# Replacements in a minibinder against nicotinamide-nucleotide adenylyltransferase

A tryptophan on one of the target's helices is the landmark of this site, which otherwise consists mostly of loops. The target is nicotinamide-nucleotide adenylyltransferase from Thermoproteaceae, and the binder has 72 residues. All structures and binding effects here are computed, not measured in a lab.

Target sequence: MRPLFIGRFQPVHLGHLSAIEWVLKQDGVDRVIVGIGSSNQSFTFKNPFTAGERIDMLTEALDSINVKYSICTIPDTGGLASIWFSYVRNYCPSFDLIYSNDEFTRLALSYWKIPVFNTPLFNKEKLSGTNIRLLMALGKKEWTSLVPEPVREFIERINGVERVRKLAVIEGVVKE

Starting binder: SRREKLEEAKKITEAIIEKLAKAGFKSFKMLKEAEGAGDKELAEILEEIIEELMKAQIKYVKILKKIEKLLS

Backbone model:
Amino acid sequence: MRPLFIGRFQPVHLGHLSAIEWVLKQDGVDRVIVGIGSSNQSFTFKNPFTAGERIDMLTEALDSINVKYSICTIPDTGGLASIWFSYVRNYCPSFDLIYSNDEFTRLALSYWKIPVFNTPLFNKEKLSGTNIRLLMALGKKEWTSLVPEPVREFIERINGVERVRKLAVIEGVVKE
Amino acid sequence: SRREKLEEAKKITEAIIEKLAKAGFKSFKMLKEAEGAGDKELAEILEEIIEELMKAQIKYVKILKKIEKLLS
Repeated sequence: MRPLFIGRFQPVHLGHLSAIEWVLKQDGVDRVIVGIGSSNQSFTFKNPFTAGERIDMLTEALDSINVKYSICTIPDTGGLASIWFSYVRNYCPSFDLIYSNDEFTRLALSYWKIPVFNTPLFNKEKLSGTNIRLLMALGKKEWTSLVPEPVREFIERINGVERVRKLAVIEGVVKE
Repeated sequence: SRREKLEEAKKITEAIIEKLAKAGFKSFKMLKEAEGAGDKELAEILEEIIEELMKAQIKYVKILKKIEKLLS
């Protein structure tokens, strides 16, 4: 069994790793396919990191916990959500079932009777991409404890906190 | 206290969401086996089980969001 776990990973965080580990513990799972949704979105507050940056962060995080995985990227359909499953099939390796904790993904795929389940939700109040990006934009160091150490190092190396802060100011999320 | 009861309700809801996720995985694995064996009747039952499990999980995720809003 090869589950596909879909998320945006903006950025990948410890809740994502816990969910992926949970999927790998299910009987008969030999690897997880990690699908990066909205892979064609970047340089917005909601989606600050490019698909390539998200691939690098996921690779470092998943290698650090020594699990079997494949990574794929799935672009948005530009508002044609009814065809998004064809993009999943086009861009993803072979998979058997889908996990996602994203409500839109669940709704879009369930329209075509494609079953999508949540994984267990791990510390959802703190471990969300939205909370992490907001902490970065507010200059609060708490985000560093919510991501894997290799991911923290990557984000600092690319000056990612400053990118998120500038995007938050541009979009009116925070004041300068 | 109300907060302690809300925290307990949150734990109950989280446990249900996990059990539904496990049941979904097992049901889907059984569905693939039934399809490979040509057992159409079992496959139809398992498809119905999967649909109901997914509907239930959506409902409990919404309940969890309500609980978290009251705790915030």

Binder helix 1 runs past that tryptophan, Trp22, and on to the target's Asp27, Asp96 and Leu97. Helix 2 lies along the target loop from Pro115 to Asn118 and also reaches the target's Arg106 and Glu103. Each round applies replacements to the running best.

## Round 1: Glu47Trp

Predicted affinity goes sharply up with Glu47Trp, which is carried forward. The glutamate on helix 2 has no lasting partner, whereas the tryptophan lies against target Lys113, Ile114 and Pro115. Its broad ring probably buries loop surface that was left uncovered. Further along, binder Met54 and Gln57 also gain contacts.

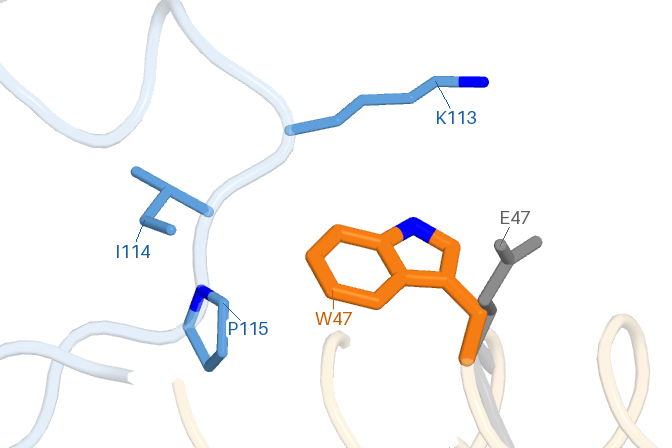
Glu47Trp beside target Lys113, Ile114 and Pro115, with the old side chain gray, the new one orange and target residues blue. Here and below, any dashes link polar atoms that lie close in one sampled model; the discussion ignores those that don't recur across predictions.

## Round 2: Phe25Ile

Phe25Ile is predicted to strongly disfavor complex formation, so Phe25 stays. Its ring, on helix 1, nestles among target Met1, Gln26, Asp27, Val29 and Leu97. The variant cannot be placed reliably on the target, so I can only infer that the shorter, branched isoleucine fills this space poorly.

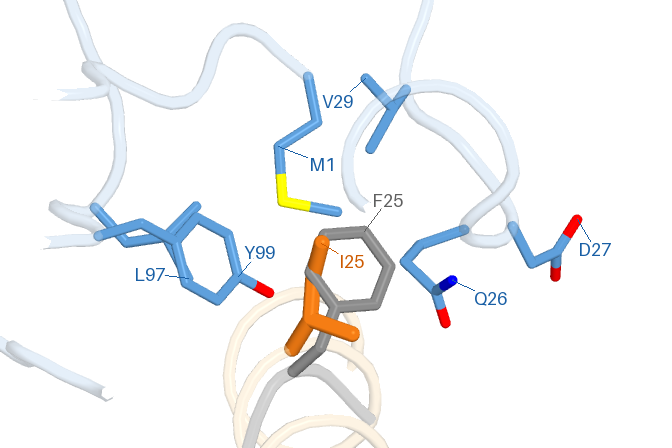
Phe25Ile among target Met1, Gln26, Asp27, Val29, Leu97 and Tyr99.

## Round 3: Phe28Val+Trp47Val+Ile58Glu

Computed against the running best, Phe28Val+Trp47Val+Ile58Glu is positive for binding, and all three are kept. On helix 1, Val28 retains the phenylalanine's contacts with target Met1, Asp96, Leu97 and Pro115. On helix 2, Val47 gives up the tryptophan's hold on the loop, while Glu58 still leans on target Arg106 and adds a salt bridge to it. Binder Met54 and Gln57 lose their hydrogen bonds to that arginine. No single replacement can take the credit.

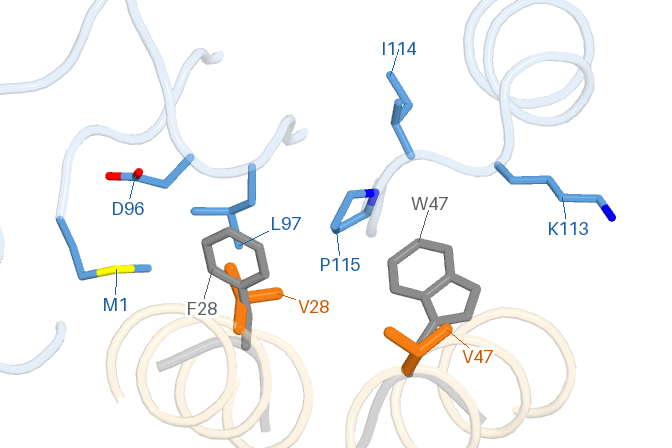
Phe28Val and Trp47Val with target Met1, Asp96, Leu97, Lys113, Ile114 and Pro115.

## Round 4: Lys29Arg

Lys29Arg is modelled as equivalent to the running best and is not kept. On helix 1, either side chain touches target Met1 and forms a salt bridge with Asp27. Arginine adds a hydrogen bond to the Asp27 backbone, but lysine apparently does the job already.

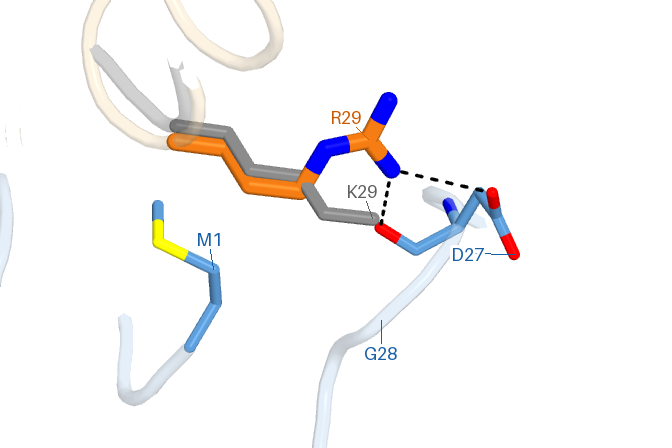
Lys29Arg near target Met1, Asp27 and Gly28.

## Round 5: Gln57Phe

Predicted affinity goes far down with Gln57Phe, so it is dropped. The glutamine, on helix 2, rests against target Phe117 and Asn118 and hydrogen bonds to the latter's backbone and side chain. The variant has no trustworthy binding geometry, but a phenyl ring cannot make those bonds and may also crowd the loop.

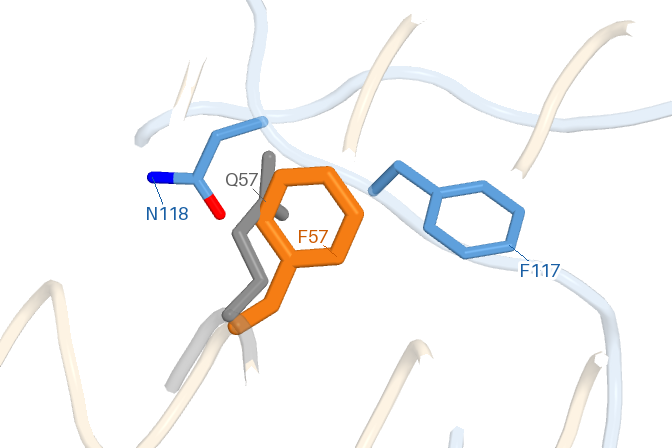
Gln57Phe next to target Phe117 and Asn118.

## Round 6: Phe25Glu

Phe25Glu is expected to disfavor complex formation and is discarded. Glutamate still reaches target Gln26 and Leu97 but loses Met1, Asp27 and Val29. The salt bridge from binder Lys29 to target Asp27 goes too. Lost packing is a plausible cause, perhaps compounded by placing an acid near Asp27.

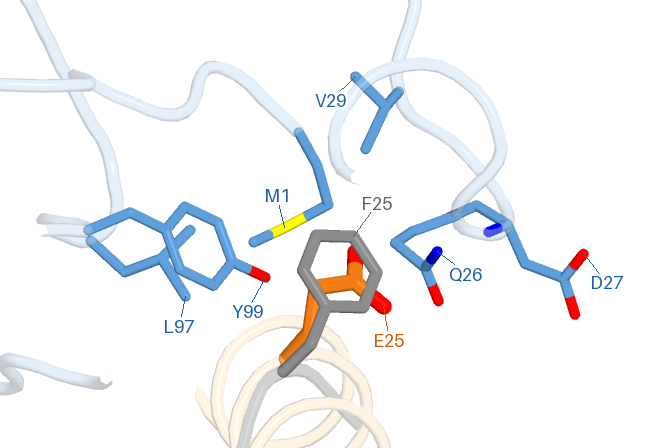
Phe25Glu with target Met1, Gln26, Asp27, Val29, Leu97 and Tyr99.

## Round 7: Phe25Ile

Computed on the present running best, Phe25Ile is negative for binding, and Phe25 again stays. This time contacts are available: isoleucine keeps only target Gln26 and Leu97, and binder Lys29 loses its salt bridge. Since a nonpolar residue shows the same losses as an acid, the ring's size and shape seem to matter beyond simple hydrophobicity.

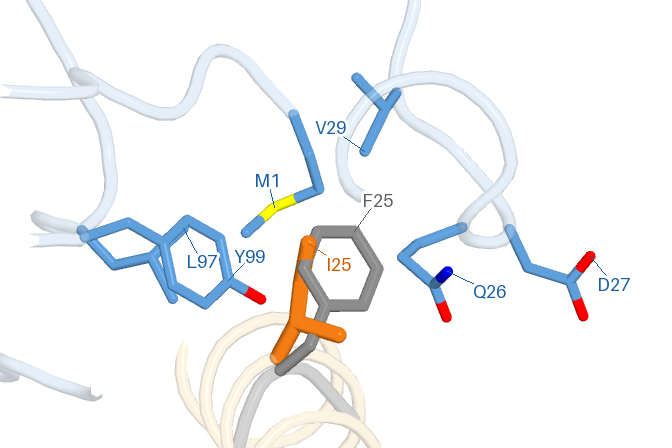
Phe25Ile facing target Met1, Gln26, Asp27, Val29, Leu97 and Tyr99.

## Round 8: Leu20Gly

Leu20Gly is predicted to bind about as well as the running best, which is retained. Both residues at this helix 1 position only graze target Phe117, so there is little interface to lose. Elsewhere, the backbone of binder Ala21 gains a hydrogen bond to target Tyr99, and binder Glu58 comes near the like-charged target Glu103.

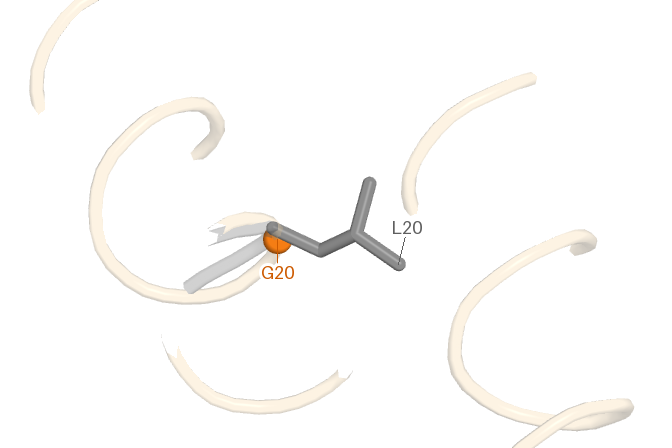
Leu20Gly, with no target residue close enough to draw.

## Round 9: Glu18Leu+Gly24Ile+Lys32Glu

Predicted affinity falls steeply with Glu18Leu+Gly24Ile+Lys32Glu, and none of these helix 1 replacements is kept. Beforehand, binder Glu18 hydrogen bonds to target Trp22 and touches it and Pro120, binder Gly24 skims target Phe117, and binder Lys32 forms a salt bridge with target Asp96.

The variant's placement is too uncertain to read. Leucine cannot make the side-chain hydrogen bond, isoleucine adds bulk, and glutamate could repel Asp96, but their effects cannot be separated.

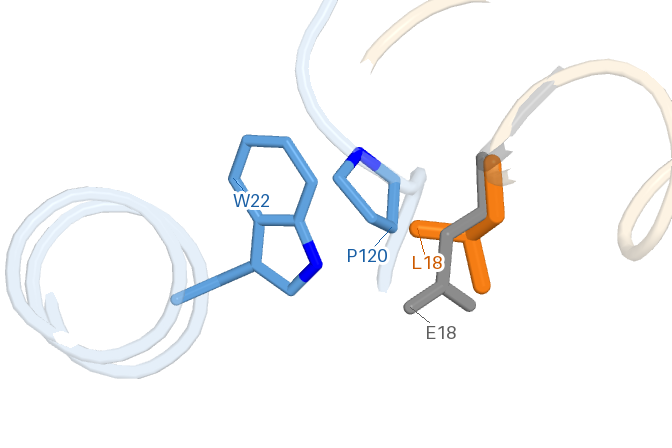
Glu18Leu near target Trp22 and Pro120, with the variant laid onto the earlier design's pose.

## Round 10: Leu20Met

Leu20Met is expected to leave complex formation essentially unaffected, so Leu20 remains. Methionine, like leucine, hardly reaches target Phe117, and the bond from binder Ala21 to target Tyr99 reappears without evident benefit. With glycine also tolerated, position 20 looks peripheral.

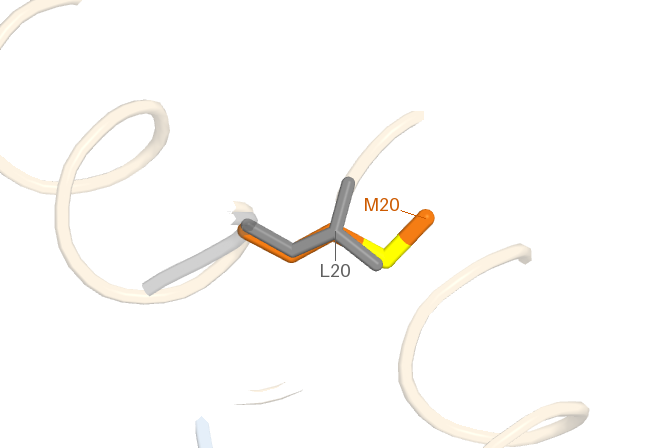
Leu20Met, with no target residue within drawing distance.

## Round 11: Val28Leu

The computed outcome of Val28Leu is negative for binding, so Val28 stays. Leucine keeps target Leu97 and picks up Phe117, but loses Met1, Asp96 and Pro115, while binder Gln57 loses touch with Phe117. Both valine and the larger phenylalanine make the original contacts, so I suspect shape more than size.

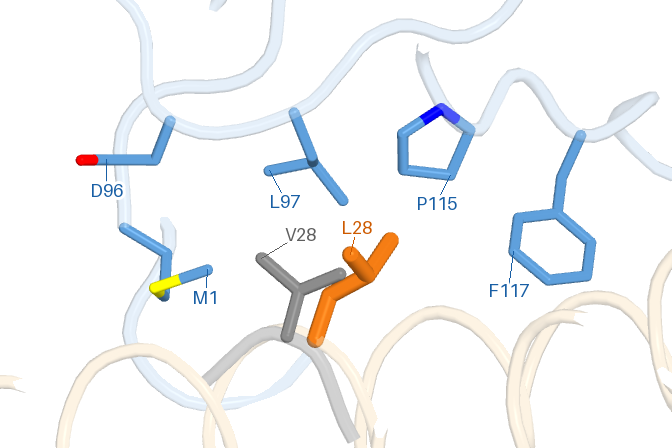
Val28Leu among target Met1, Asp96, Leu97, Pro115 and Phe117.

## Round 12: Met54Gly

Met54Gly is modelled as weaker than the running best and is set aside. Methionine stretches from helix 2 across target Pro115, Val116 and Phe117, and glycine gives all that up. New hydrogen bonds to target Arg106, from the glycine backbone and binder Gln57, apparently cannot make up for the lost nonpolar contact. Glycine may also loosen the helix.

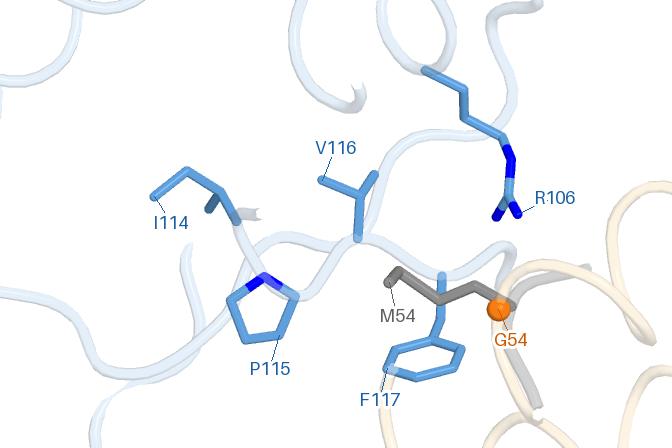
Met54Gly with target Arg106 and the stretch from Ile114 to Phe117.

## Round 13: Lys22Phe

Predicted affinity stays about flat with binder Lys22Phe, which is not adopted. The lysine on helix 1 lies against the target's Trp22, whereas phenylalanine only brushes that residue and Gln26. Putting an aromatic residue near a tryptophan does not guarantee stacking.

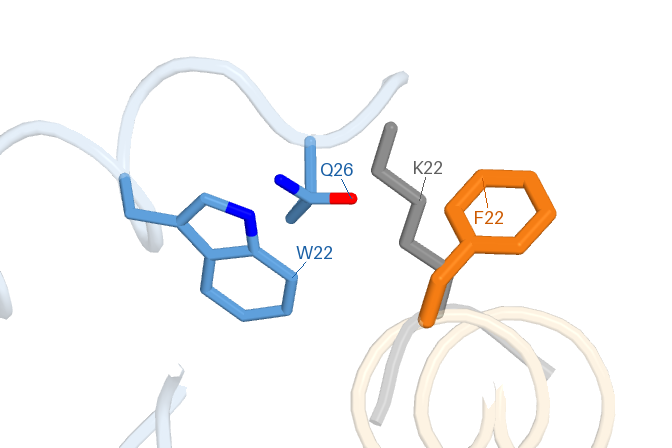
Binder Lys22Phe beside target Trp22 and Gln26.

## Round 14: Glu58Met

Glu58Met is predicted to leave complex formation much as it is, and Glu58 remains. Methionine keeps the contact with target Arg106 without the salt bridge. That suggests the charge pair is dispensable, as often happens when water competes for both partners.

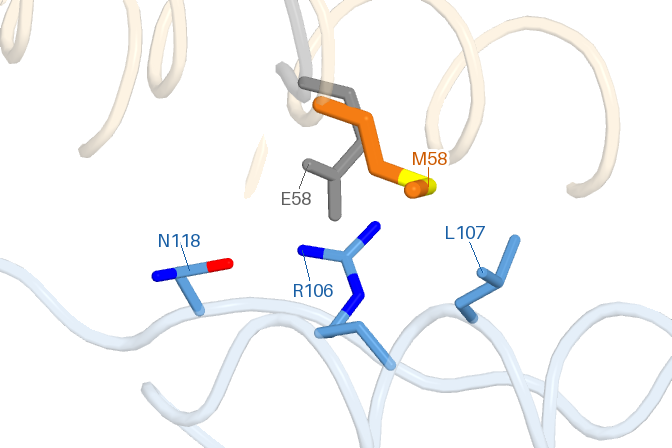
Glu58Met near target Arg106, Leu107 and Asn118.

## Round 15: Val47Trp

Computed against the running best, Val47Trp is positive for binding and is carried forward. Valine has no persistent contact, while tryptophan again covers target Lys113, Ile114 and Pro115. Hydrogen bonds to target Arg106 return from binder Gln57 and the Met54 backbone. This implies that round 3 gains from Phe28Val, Ile58Glu or both, in spite of losing the tryptophan.

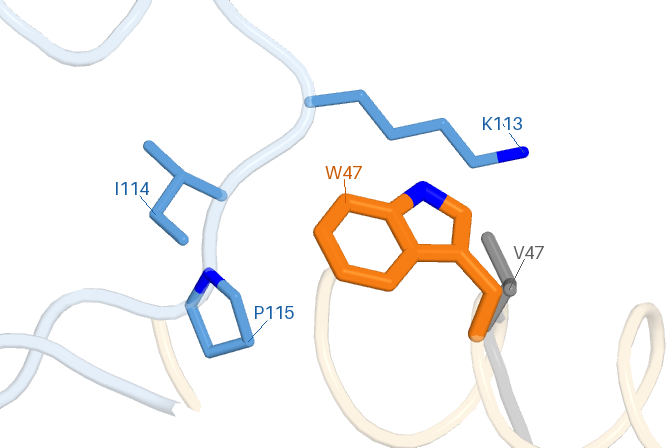
Val47Trp beside target Lys113, Ile114 and Pro115.

## Round 16: Lys22Glu+Trp47Glu+Met54Gln

Lys22Glu+Trp47Glu+Met54Gln is predicted to bind more weakly than the running best and is dropped. Binder Glu22 still touches target Trp22. Glu47 trades the ring's packing for a salt bridge with target Lys113. Gln54 keeps target Pro115 and Phe117, swaps packing against Val116 for a hydrogen bond to its backbone, and loses the bond to Arg106. Rounds 1 and 15 make the missing tryptophan my main suspect, though this round does not isolate it.

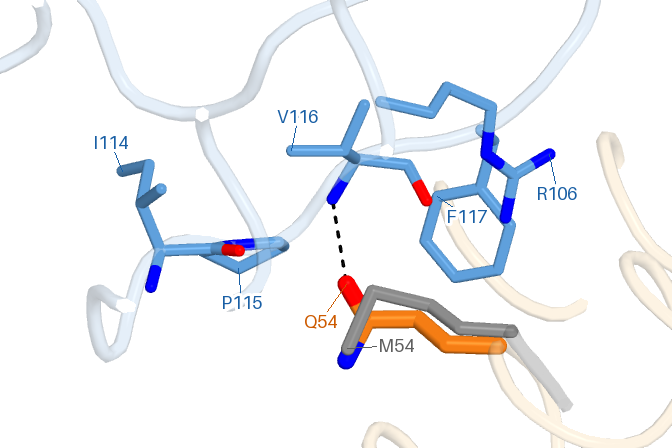
Met54Gln with target Arg106, Ile114, Pro115, Val116 and Phe117.

## Round 17: Glu68Pro

Predicted affinity is roughly level with Glu68Pro, so Glu68 stays. In the running best, this glutamate near the end of helix 2 has no stable partner. Proline touches target Glu125 to no apparent advantage, and its usual cost to a helix may be small so near the terminus.

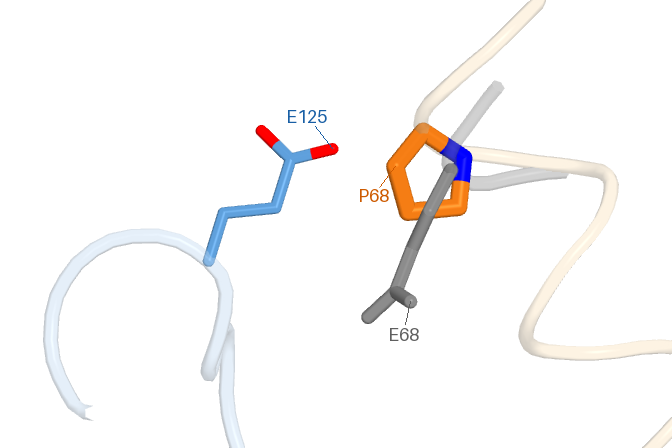
Glu68Pro next to target Glu125.

## The resulting design and what the target wants

The overall best is the round 15 design, which carries Phe28Val+Glu47Trp+Ile58Glu relative to the start. It is predicted to bind far better than the starting binder, and its interface is modelled with confidence.

Final binder: SRREKLEEAKKITEAIIEKLAKAGFKSVKMLKEAEGAGDKELAEILWEIIEELMKAQEKYVKILKKIEKLLS

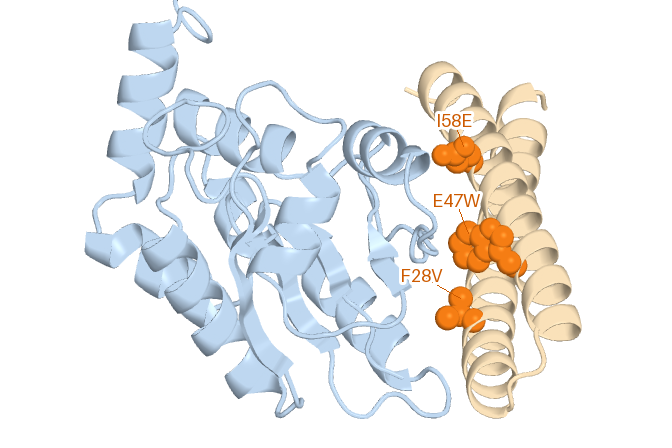
The whole final complex, with the target pale blue, the binder pale orange and side chains that differ from the start as orange spheres.

On binder helix 2, the predictions favor broad coverage of the target loop from Lys113 to Asn118. That means tryptophan at 47, a long nonpolar side chain such as methionine at 54, and a hydrogen-bonding glutamine at 57. Binder Ile50 and Leu53 also line this loop, and Lys65 pairs with target Glu103, although these positions go untested.

On helix 1, they favor phenylalanine at 25 and valine over leucine at 28. Positive side chains at 29 and 32 complement target Asp27 and Asp96, and Glu18 hydrogen bonds to target Trp22, though the evidence for 18 and 32 comes from a combined round. Binder positions 20, 22, 58 and 68 tolerate the single replacements tried.

The predictions argue against giving up the rings at 25 and 47, stripping the side chain from 54, or putting phenylalanine at 57. Added hydrogen bonds and salt bridges bring no dependable gain in predicted binding here, especially when they come at the expense of well-fitted packing.